# Fitting an antibody to a HicB antitoxin

How can one antibody surface satisfy exposed aromatic rings, backbone polar groups and a cluster of carboxylates at once? This site on a Lactobacillus HicB family antitoxin, from a type II toxin-antitoxin system, presents all of them across its strands, loops and acidic helix.

Target sequence: MKSLTYKGYQGNIEEKQDFFFGHVLGLQNTIISYEGRNLKELEKDFRAGIDDYLENCRLQQVEPEKAKYWAQ

Starting antibody Fv: VH: QVQLQQSGTELMRPGASVKISCKAFGYTFKYDRMNWMKQRPGQGLDWIGYILPRNGMTTNNRKFKGKATLTVDRSSSTAYMELSSLTSEDSAVYYCARGFDYGLLFDYWGQGTLVTVSA VL: DIVLTQSPTYLAVSLGQRATISCRASESYFLNGFVLMHWYQQKPGQPPKLLIYRGSLPASGIPARFSGSGSRTDFTLTINPVETDDVATYYCQQHGPRTTTFGSGTKLEIK

Folding the sequences together gives this model.
């Protein structure tokens, strides 16, 4: 099973046509999605999306949502 | 508060091109896909496509491939749509909207830009 | 391509009664177990406004008289009781990753 992991978050990998995309798993209230033309760009966007989310949380002085445990 | 402010009415001739803008306020522009929709007078909504500002990648509805070109200027938090080779069929109100849920849940919309193409 | 069949095209309802709008999709899409079906209200001269998202969740500030229900490919927007402020056109929308479509719309009037 293909997946991405960064800073405690896990994301899936889906492929359609010549394009990759996914979203961070296990979040109830937060949606972090990412996309790329290849797997290298996909992972870069995944990491950037998480970094952007965490920075926004810091600026808003809120705790980042942690992924709930899931059976995968 | 999230706000999307669109450029004003465009009166155009057939064959011309027009570029309309959507400036974002109240959120971090690069995080969320920006979408464009077309609505002809008295008609329903057609999705044109989206652009993800952080990487510039676009996805267009097949119906509008070659008609609409989506770009962004991240420094000004502004999205653009250029419509080429205008015909009367392009006369419509065009909306921008911020997208959620794979970028396609439209929680905030611009006020709309009327484009009129007359012979 | 997603095909949405929205009915009825035109709906006249007495003030204070129930209005029911139907949307049927050719396929289903989910994110984290939520259906990716949404409802919008549009009044003349205004952009659409999100009413109900993910099938049944009310958007911020939406009165309780608006509710969404349904499963898989059959979805319903219910307005109960209908008020004069509800005169508008209503659209359903379904999407997956990288594709979406809107229903053709239902114009609600008070009879």
């Amino acid at each position: 099973m293909k997946s991405l992991t960064y800073k405690g978050y896990q994301g899936n990998i889906e492929e359609k046509q010549d394009f990759f995309f996914g979203h961070v798993l296990g979040l109830q209230n937060t949606i972090i999605s990412y996309e790329g033309r290849n797997l290298k760009e996909l992972e870069k966007d995944f990491r950037a999306g998480i970094d952007d989310y965490l920075e926004n949380c810091r600026l808003q002085q809120v705790e980042p949502e942690k992924a709930k445990y899931w059976a995968q | 508060q999230v706000q999307l402010q669109q450029s004003g009415t465009e009166l155009m001739r057939p064959g011309a091109s027009v570029k309309i803008s959507c400036k974002a306020f109240g959120y971090t522009f690069k995080y969320d896909r920006m979408n464009w929709m077309k609505q002809r007078p008295g008609q329903g909504l057609d999705w044109i496509g989206y652009i993800l500002p952080r990487n510039g990648m676009t996805t267009n509805n097949r119906k509008f491939k070659g008609k609409a070109t989506l770009t962004v200027d991240r420094s000004s938090s502004t999205a653009y749509m250029e419509l080429s080779s205008l015909t009367s069929e392009d006369s419509a109100v065009y909306y921008c909207a911020r997208g959620f849920d794979y970028g396609l849940l439209f929680d905030y919309w611009g006020q709309g830009t009327l484009v009129t193409v007359s012979a | 391509d997603i095909v949405l069949t929205q009915s009825p095209t035109y709906l006249a309802v007495s003030l204070g009664q129930r209005a029911t709008i139907s949307c049927r999709a050719s396929e289903s899409y989910f994110l984290n177990g939520f259906v990716l079906m949404h409802w919008y209200q549009q009044k003349p001269g205004q952009p659409p406004k999100l009413l109900i998202y993910r099938g049944s969740l009310p958007a911020s500030g939406i009165p309780a008289r608006f509710s969404g229900s349904g499963s898989r490919t059959d979805f319903t927007l219910t307005i109960n009781p209908v008020e004069t402020d509800d005169v508008a056109t209503y659209y359903c929308q379904q999407h997956g990753p990288r594709t979406t479509t809107f229903g053709s719309g239902t114009k609600l009037e008070i009879k």

H: and L: mark the antibody's heavy and light chains, each numbered sequentially; unprefixed residues belong to the target. All structures here are computed, so every effect on binding is a prediction, not a measurement. Each design is made from, and compared with, the best design so far.

## 1. H:M57I, H:Y102F and H:L104F

The modelled interaction gets stronger, and all three mutations carry forward. H:Phe102, in CDR-H3, trades tyrosine's hydrogen bond to His23 for packing against His23 and Ile31. H:Ile57, in CDR-H2, keeps methionine's contact with Phe19 but shifts from Gly36 and Arg37 to Glu35. Neither side chain at H:104 makes steady contact. Better nonpolar packing may help, though no single mutation can be credited.

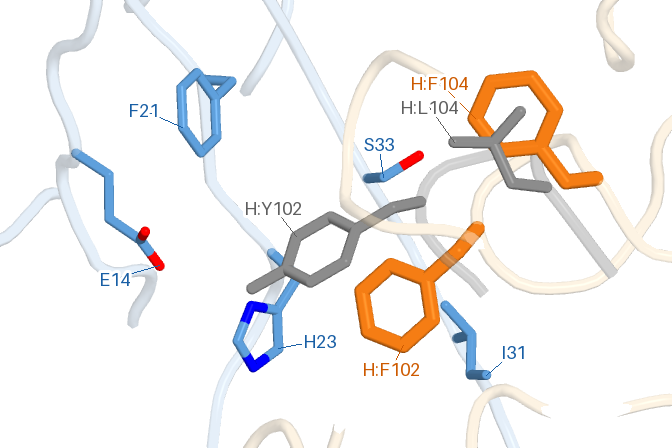
H:Y102F and H:L104F near target Phe21, His23 and Ile31, with old side chains gray, new ones orange and target residues blue. These views use one predicted model apiece and draw its polar contacts as dashes; the description keeps to bonds found in a majority of the models.

## 2. H:Y50T, H:N55R and L:R54H

Predicted affinity is much lower, and no reliable complex emerges. The replaced residues all made hydrogen bonds: H:Tyr50 to Glu35, H:Asn55 to Asp45, and L:Arg54 to the Asn29 backbone. Threonine and histidine may fall short of these partners, while arginine may crowd asparagine's place.

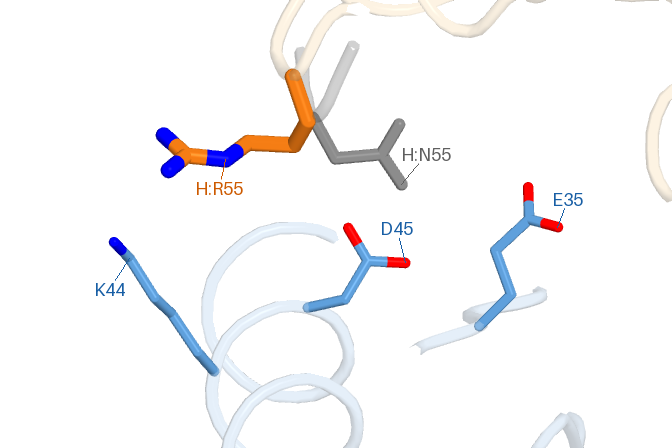
H:N55R, overlaid on the earlier pose, near Glu35, Lys44 and Asp45.

## 3. L:L31I

This mutation is predicted to be beneficial and is kept. Like leucine, isoleucine packs against His23 from CDR-L1. Meanwhile, L:Asn32 gains a hydrogen bond to the Val24 backbone, and H:Phe102 reaches Ser33. Branching nearer the backbone may settle the loop favorably.

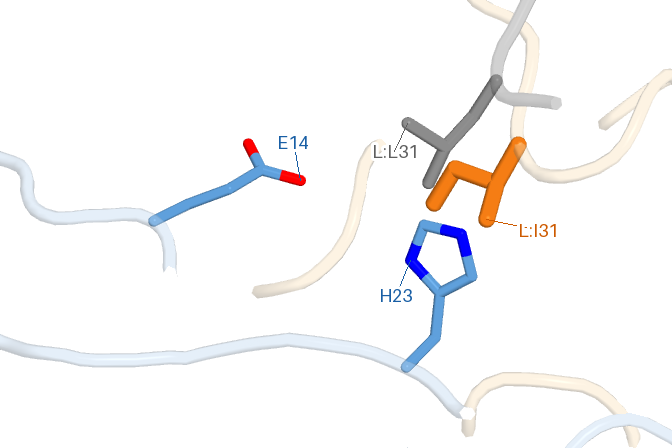
L:L31I beside Glu14 and His23.

## 4. H:F102W, L:N32V and L:R98W

The modelled interaction gets far weaker, with no dependable pose. Valine cannot reproduce the side-chain hydrogen bonds of L:Asn32 to His23 and the Val24 backbone. Tryptophan cannot replace the salt bridge from L:Arg98 to Glu35, and at H:102 it may be too bulky beside Ile31 and Ser33.

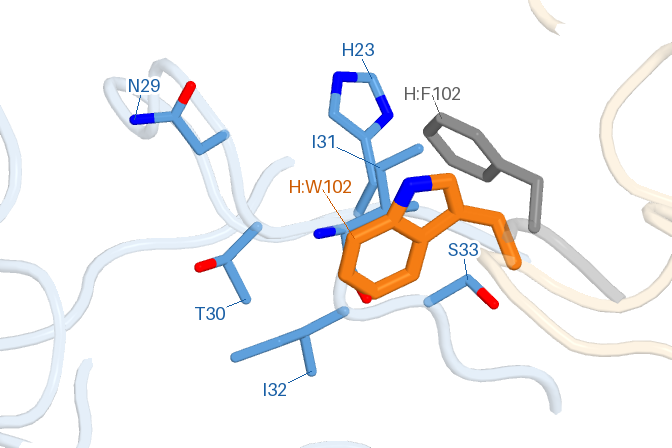
H:F102W, overlaid on the earlier pose, near His23, Ile31 and Ser33.

## 5. H:Y31F, H:N55D and H:F102W

Together these are predicted to be strongly deleterious, and the pose becomes uncertain. H:Tyr31, which lay against Asp52 and Asn56, loses its hydroxyl. H:Asn55, which hydrogen-bonded to Asp45, becomes a carboxylate likely to repel it. Tryptophan at H:102 is again suspect, but has not been tested alone.

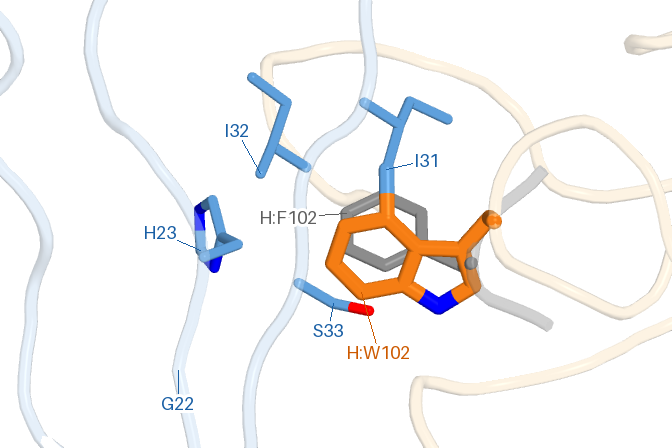
H:F102W near His23, Ile31 and Ser33.

## 6. H:I57S

Predicted affinity falls sharply, and the model finds no convincing placement. Isoleucine covered Phe19, Glu35 and Gly36. Small, polar serine probably cannot fill that space, suggesting a need for nonpolar bulk.

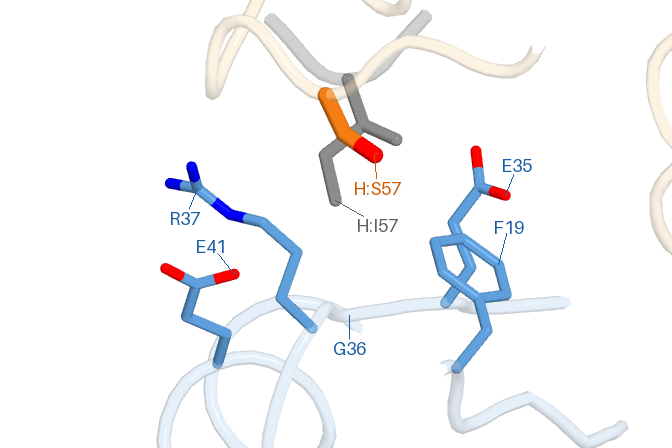
H:I57S near Phe19, Glu35 and Gly36.

## 7. L:P97S

Here the modelled interaction gets much weaker. Serine still touches Phe21 from CDR-L3, as proline did, but H:Arg54 loses its contacts with Ala48 and Asp52, and L:Asn32 its hydrogen bond to His23. A small polar group may support the aromatic ring poorly, allowing the antibody to shift.

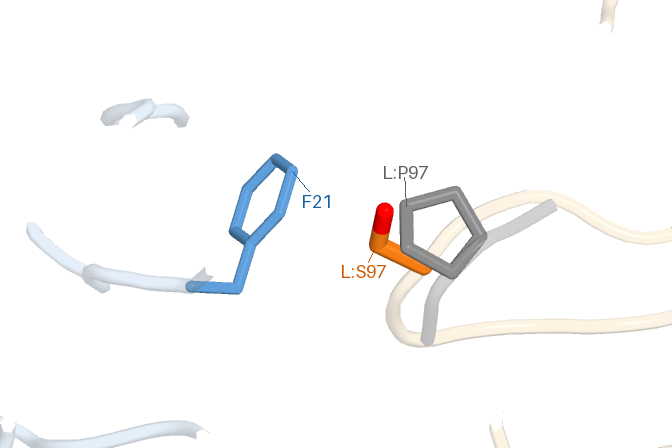
L:P97S beside Phe21.

## 8. H:Y50T, H:I57V and L:F34I

The combination is predicted to be deleterious. H:Thr50 loses tyrosine's hydrogen bond and packing with Glu35, while H:Val57 only grazes Glu35 and leaves Phe19 and Gly36. L:Ile34 retains phenylalanine's contacts with Gln28, Asn29 and Ile31, so the shortened heavy-chain residues are the likelier causes.

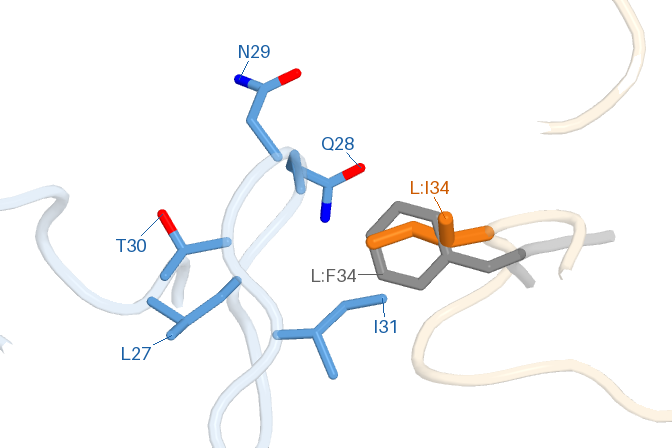
L:F34I beside Gln28, Asn29 and Ile31.

## 9. H:G99L

Predicted affinity is much higher, making this the best design so far. Neither glycine nor leucine steadily touches the target, but nearby residues rearrange. H:Phe102 exchanges its packing on Ile31 and Ser33 for a backbone-to-backbone hydrogen bond with Ile31. H:Phe104 now packs on Ile31, and H:Arg33 hydrogen-bonds to Ser33. Leucine plausibly acts indirectly, bracing CDR-H3 in a suitable shape.

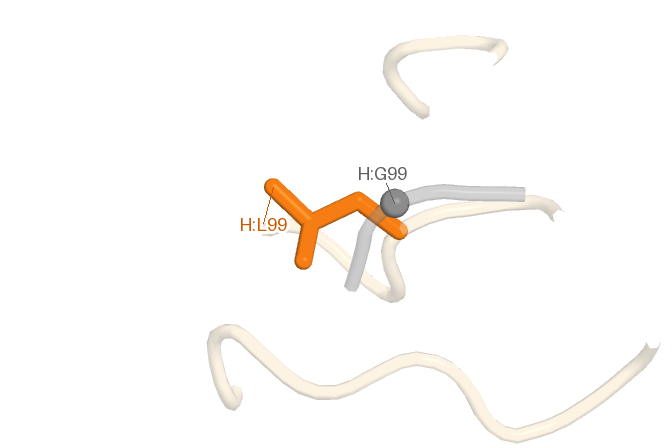
H:G99L, with no target residue close enough to be drawn.

## 10. H:Y31D, H:F102G and L:F34N

These mutations make the modelled interaction far weaker and leave no trustworthy pose. Glycine removes the H:Phe102 ring, by now resting against Asp52, Tyr53 and Asn56 on the helix. Aspartate brings negative charge to where H:Tyr31 met Asp52 and Glu55. L:Phe34 also gives up its ring beside Gln28 and Asn29. Lost packing and repulsion could both contribute.

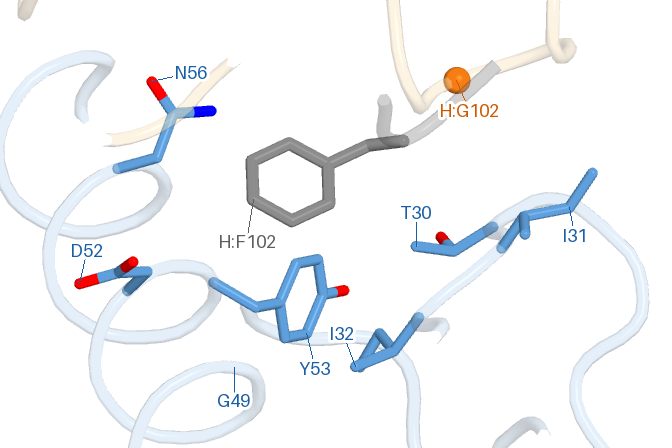
H:F102G, overlaid on the earlier pose, near Ile31, Asp52, Tyr53 and Asn56.

## 11. H:Y31N, H:G56I and L:R98F

A large drop in predicted affinity follows, without a credible complex. L:Arg98 both packed on Phe19 and Phe21 and paired with Glu35; phenylalanine could supply only the packing. Asparagine may not reach Glu55 as H:Tyr31 did, and isoleucine may strain the loop at H:Gly56, which barely met Arg37.

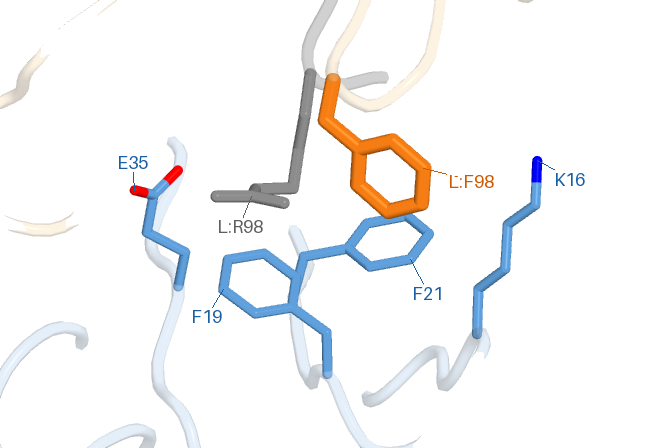
L:R98F near Phe19, Phe21 and Glu35.

## 12. H:Y50V, H:R54F and H:F104N

This set is predicted to be highly deleterious, and the binding geometry is unresolved. Phenylalanine cannot form the salt bridges that H:Arg54 made with Asp45 and Asp52. Valine lacks the hydroxyl that H:Tyr50 offered Glu35, and asparagine removes the H:Phe104 ring from Ile31 and Ser33. Their individual costs are unknown.

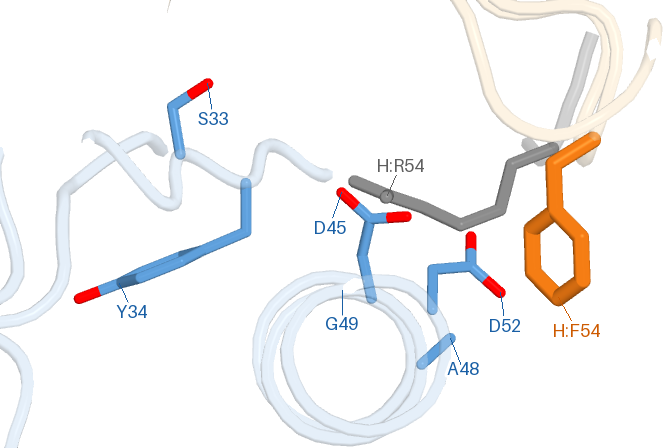
H:R54F, overlaid on the earlier pose, near Ser33, Asp45 and Asp52.

## 13. H:R33K

The modelled interaction gets weaker. Arginine, in CDR-H1, hydrogen-bonded to Ser33 and formed a salt bridge with Glu35, whereas lysine scarcely reaches either. Charge is conserved, so the reach and hydrogen-bonding geometry of the guanidinium group probably matter.

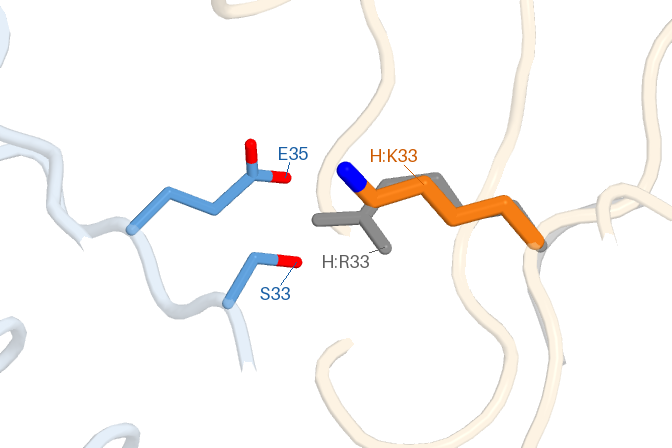
H:R33K near Ser33 and Glu35.

## 14. H:D101Q, L:F34M and L:P97L

Predicted affinity is higher, and all three are retained. H:Gln101 hydrogen-bonds to Ser33, which aspartate only brushed, and removes a negative charge facing an acidic target. L:Met34 adds Ile31 to the contacts with Gln28 and Asn29, while L:Leu97 extends from Phe21 to Gly22. These gains may jointly outweigh the loss of the salt bridge between H:Arg33 and Glu35.

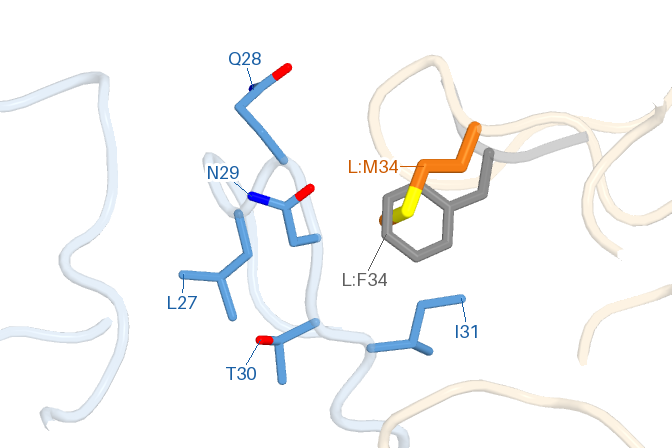
L:F34M beside Gln28, Asn29 and Ile31.

## 15. H:R54L

On its own, this mutation is predicted to be strongly deleterious. Arginine paired with Asp45 and Asp52, hydrogen-bonded to the Ser33 backbone and packed on Ala48. Leucine merely rests against Asp45, and H:Lys30 also loses its salt bridge to Asp52. Although H:Arg33 regains Glu35, this acidic patch appears to need its own long, positive partner.

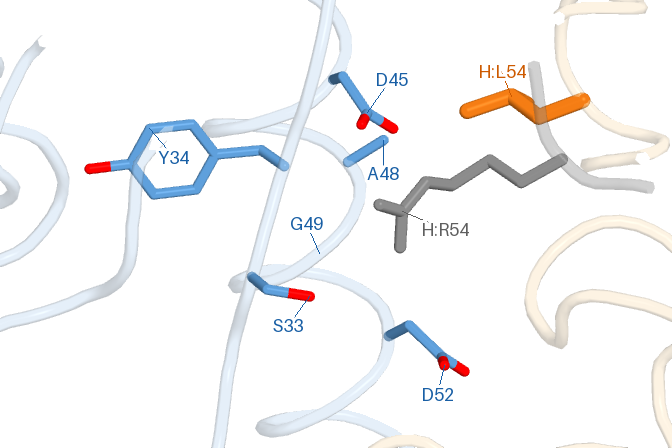
H:R54L near Ser33, Asp45, Ala48 and Asp52.

## 16. H:L52R, H:N55D and L:L97A

Predicted affinity is lower. H:Arg52 forms salt bridges with Glu35 and Asp45, where leucine hardly made contact. However, H:Asp55 replaces asparagine's hydrogen bonds to those same residues with a like charge near Asp45, and L:Ala97 keeps Phe21 but loses Gly22. Repulsion and reduced packing may outweigh the new ion pairs.

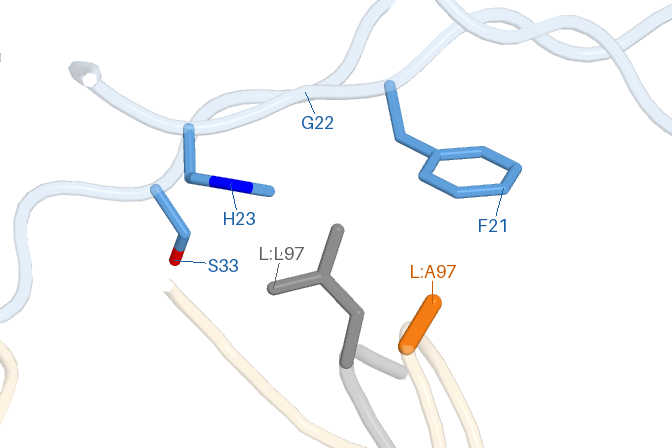
L:L97A near Phe21 and Gly22.

## What this target wants from a binder

Design 14 is the best overall, with a confidently modelled interface and much higher predicted affinity than the start. It carries H:M57I, H:G99L, H:D101Q, H:Y102F, H:L104F, L:L31I, L:F34M and L:P97L.

Final sequence: VH: QVQLQQSGTELMRPGASVKISCKAFGYTFKYDRMNWMKQRPGQGLDWIGYILPRNGITTNNRKFKGKATLTVDRSSSTAYMELSSLTSEDSAVYYCARLFQFGFLFDYWGQGTLVTVSA VL: DIVLTQSPTYLAVSLGQRATISCRASESYFINGMVLMHWYQQKPGQPPKLLIYRGSLPASGIPARFSGSGSRTDFTLTINPVETDDVATYYCQQHGLRTTTFGSGTKLEIK

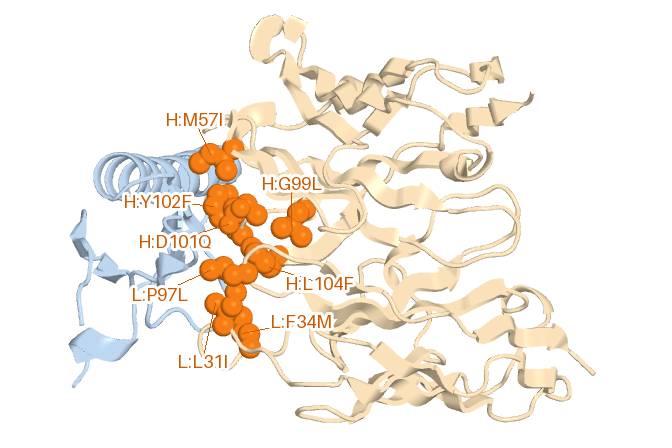
The final complex, with the target pale blue, the antibody pale orange and side chains that differ from the start as orange spheres.

The predictions favor positive charges and hydrogen-bond donors facing the acidic residues. Single mutations support arginine at H:54, for Asp45 and Asp52, and at H:33, for Ser33. Contacts and combined mutations also point to H:Tyr31 at Glu55, and H:Tyr50, H:Asn55 and L:Arg98 around Glu35.

Elsewhere, they favor well-fitted nonpolar side chains: H:Ile57 on Phe19, L:Ile31 on His23, and leucine or proline at L:97 on Phe21, with H:Leu99 apparently supporting CDR-H3. The best model also places H:Phe102 against the helix, H:Phe104 and L:Met34 on Ile31, H:Gln101 at Ser33, and L:Asn32 along the target's loop backbone.

The predictions disfavor serine at H:57 or L:97, lysine at H:33 and leucine at H:54. More tentatively, since these appear only in combinations, they argue against aspartate facing the acidic helix, shortening H:Tyr50 and enlarging H:Phe102 to tryptophan.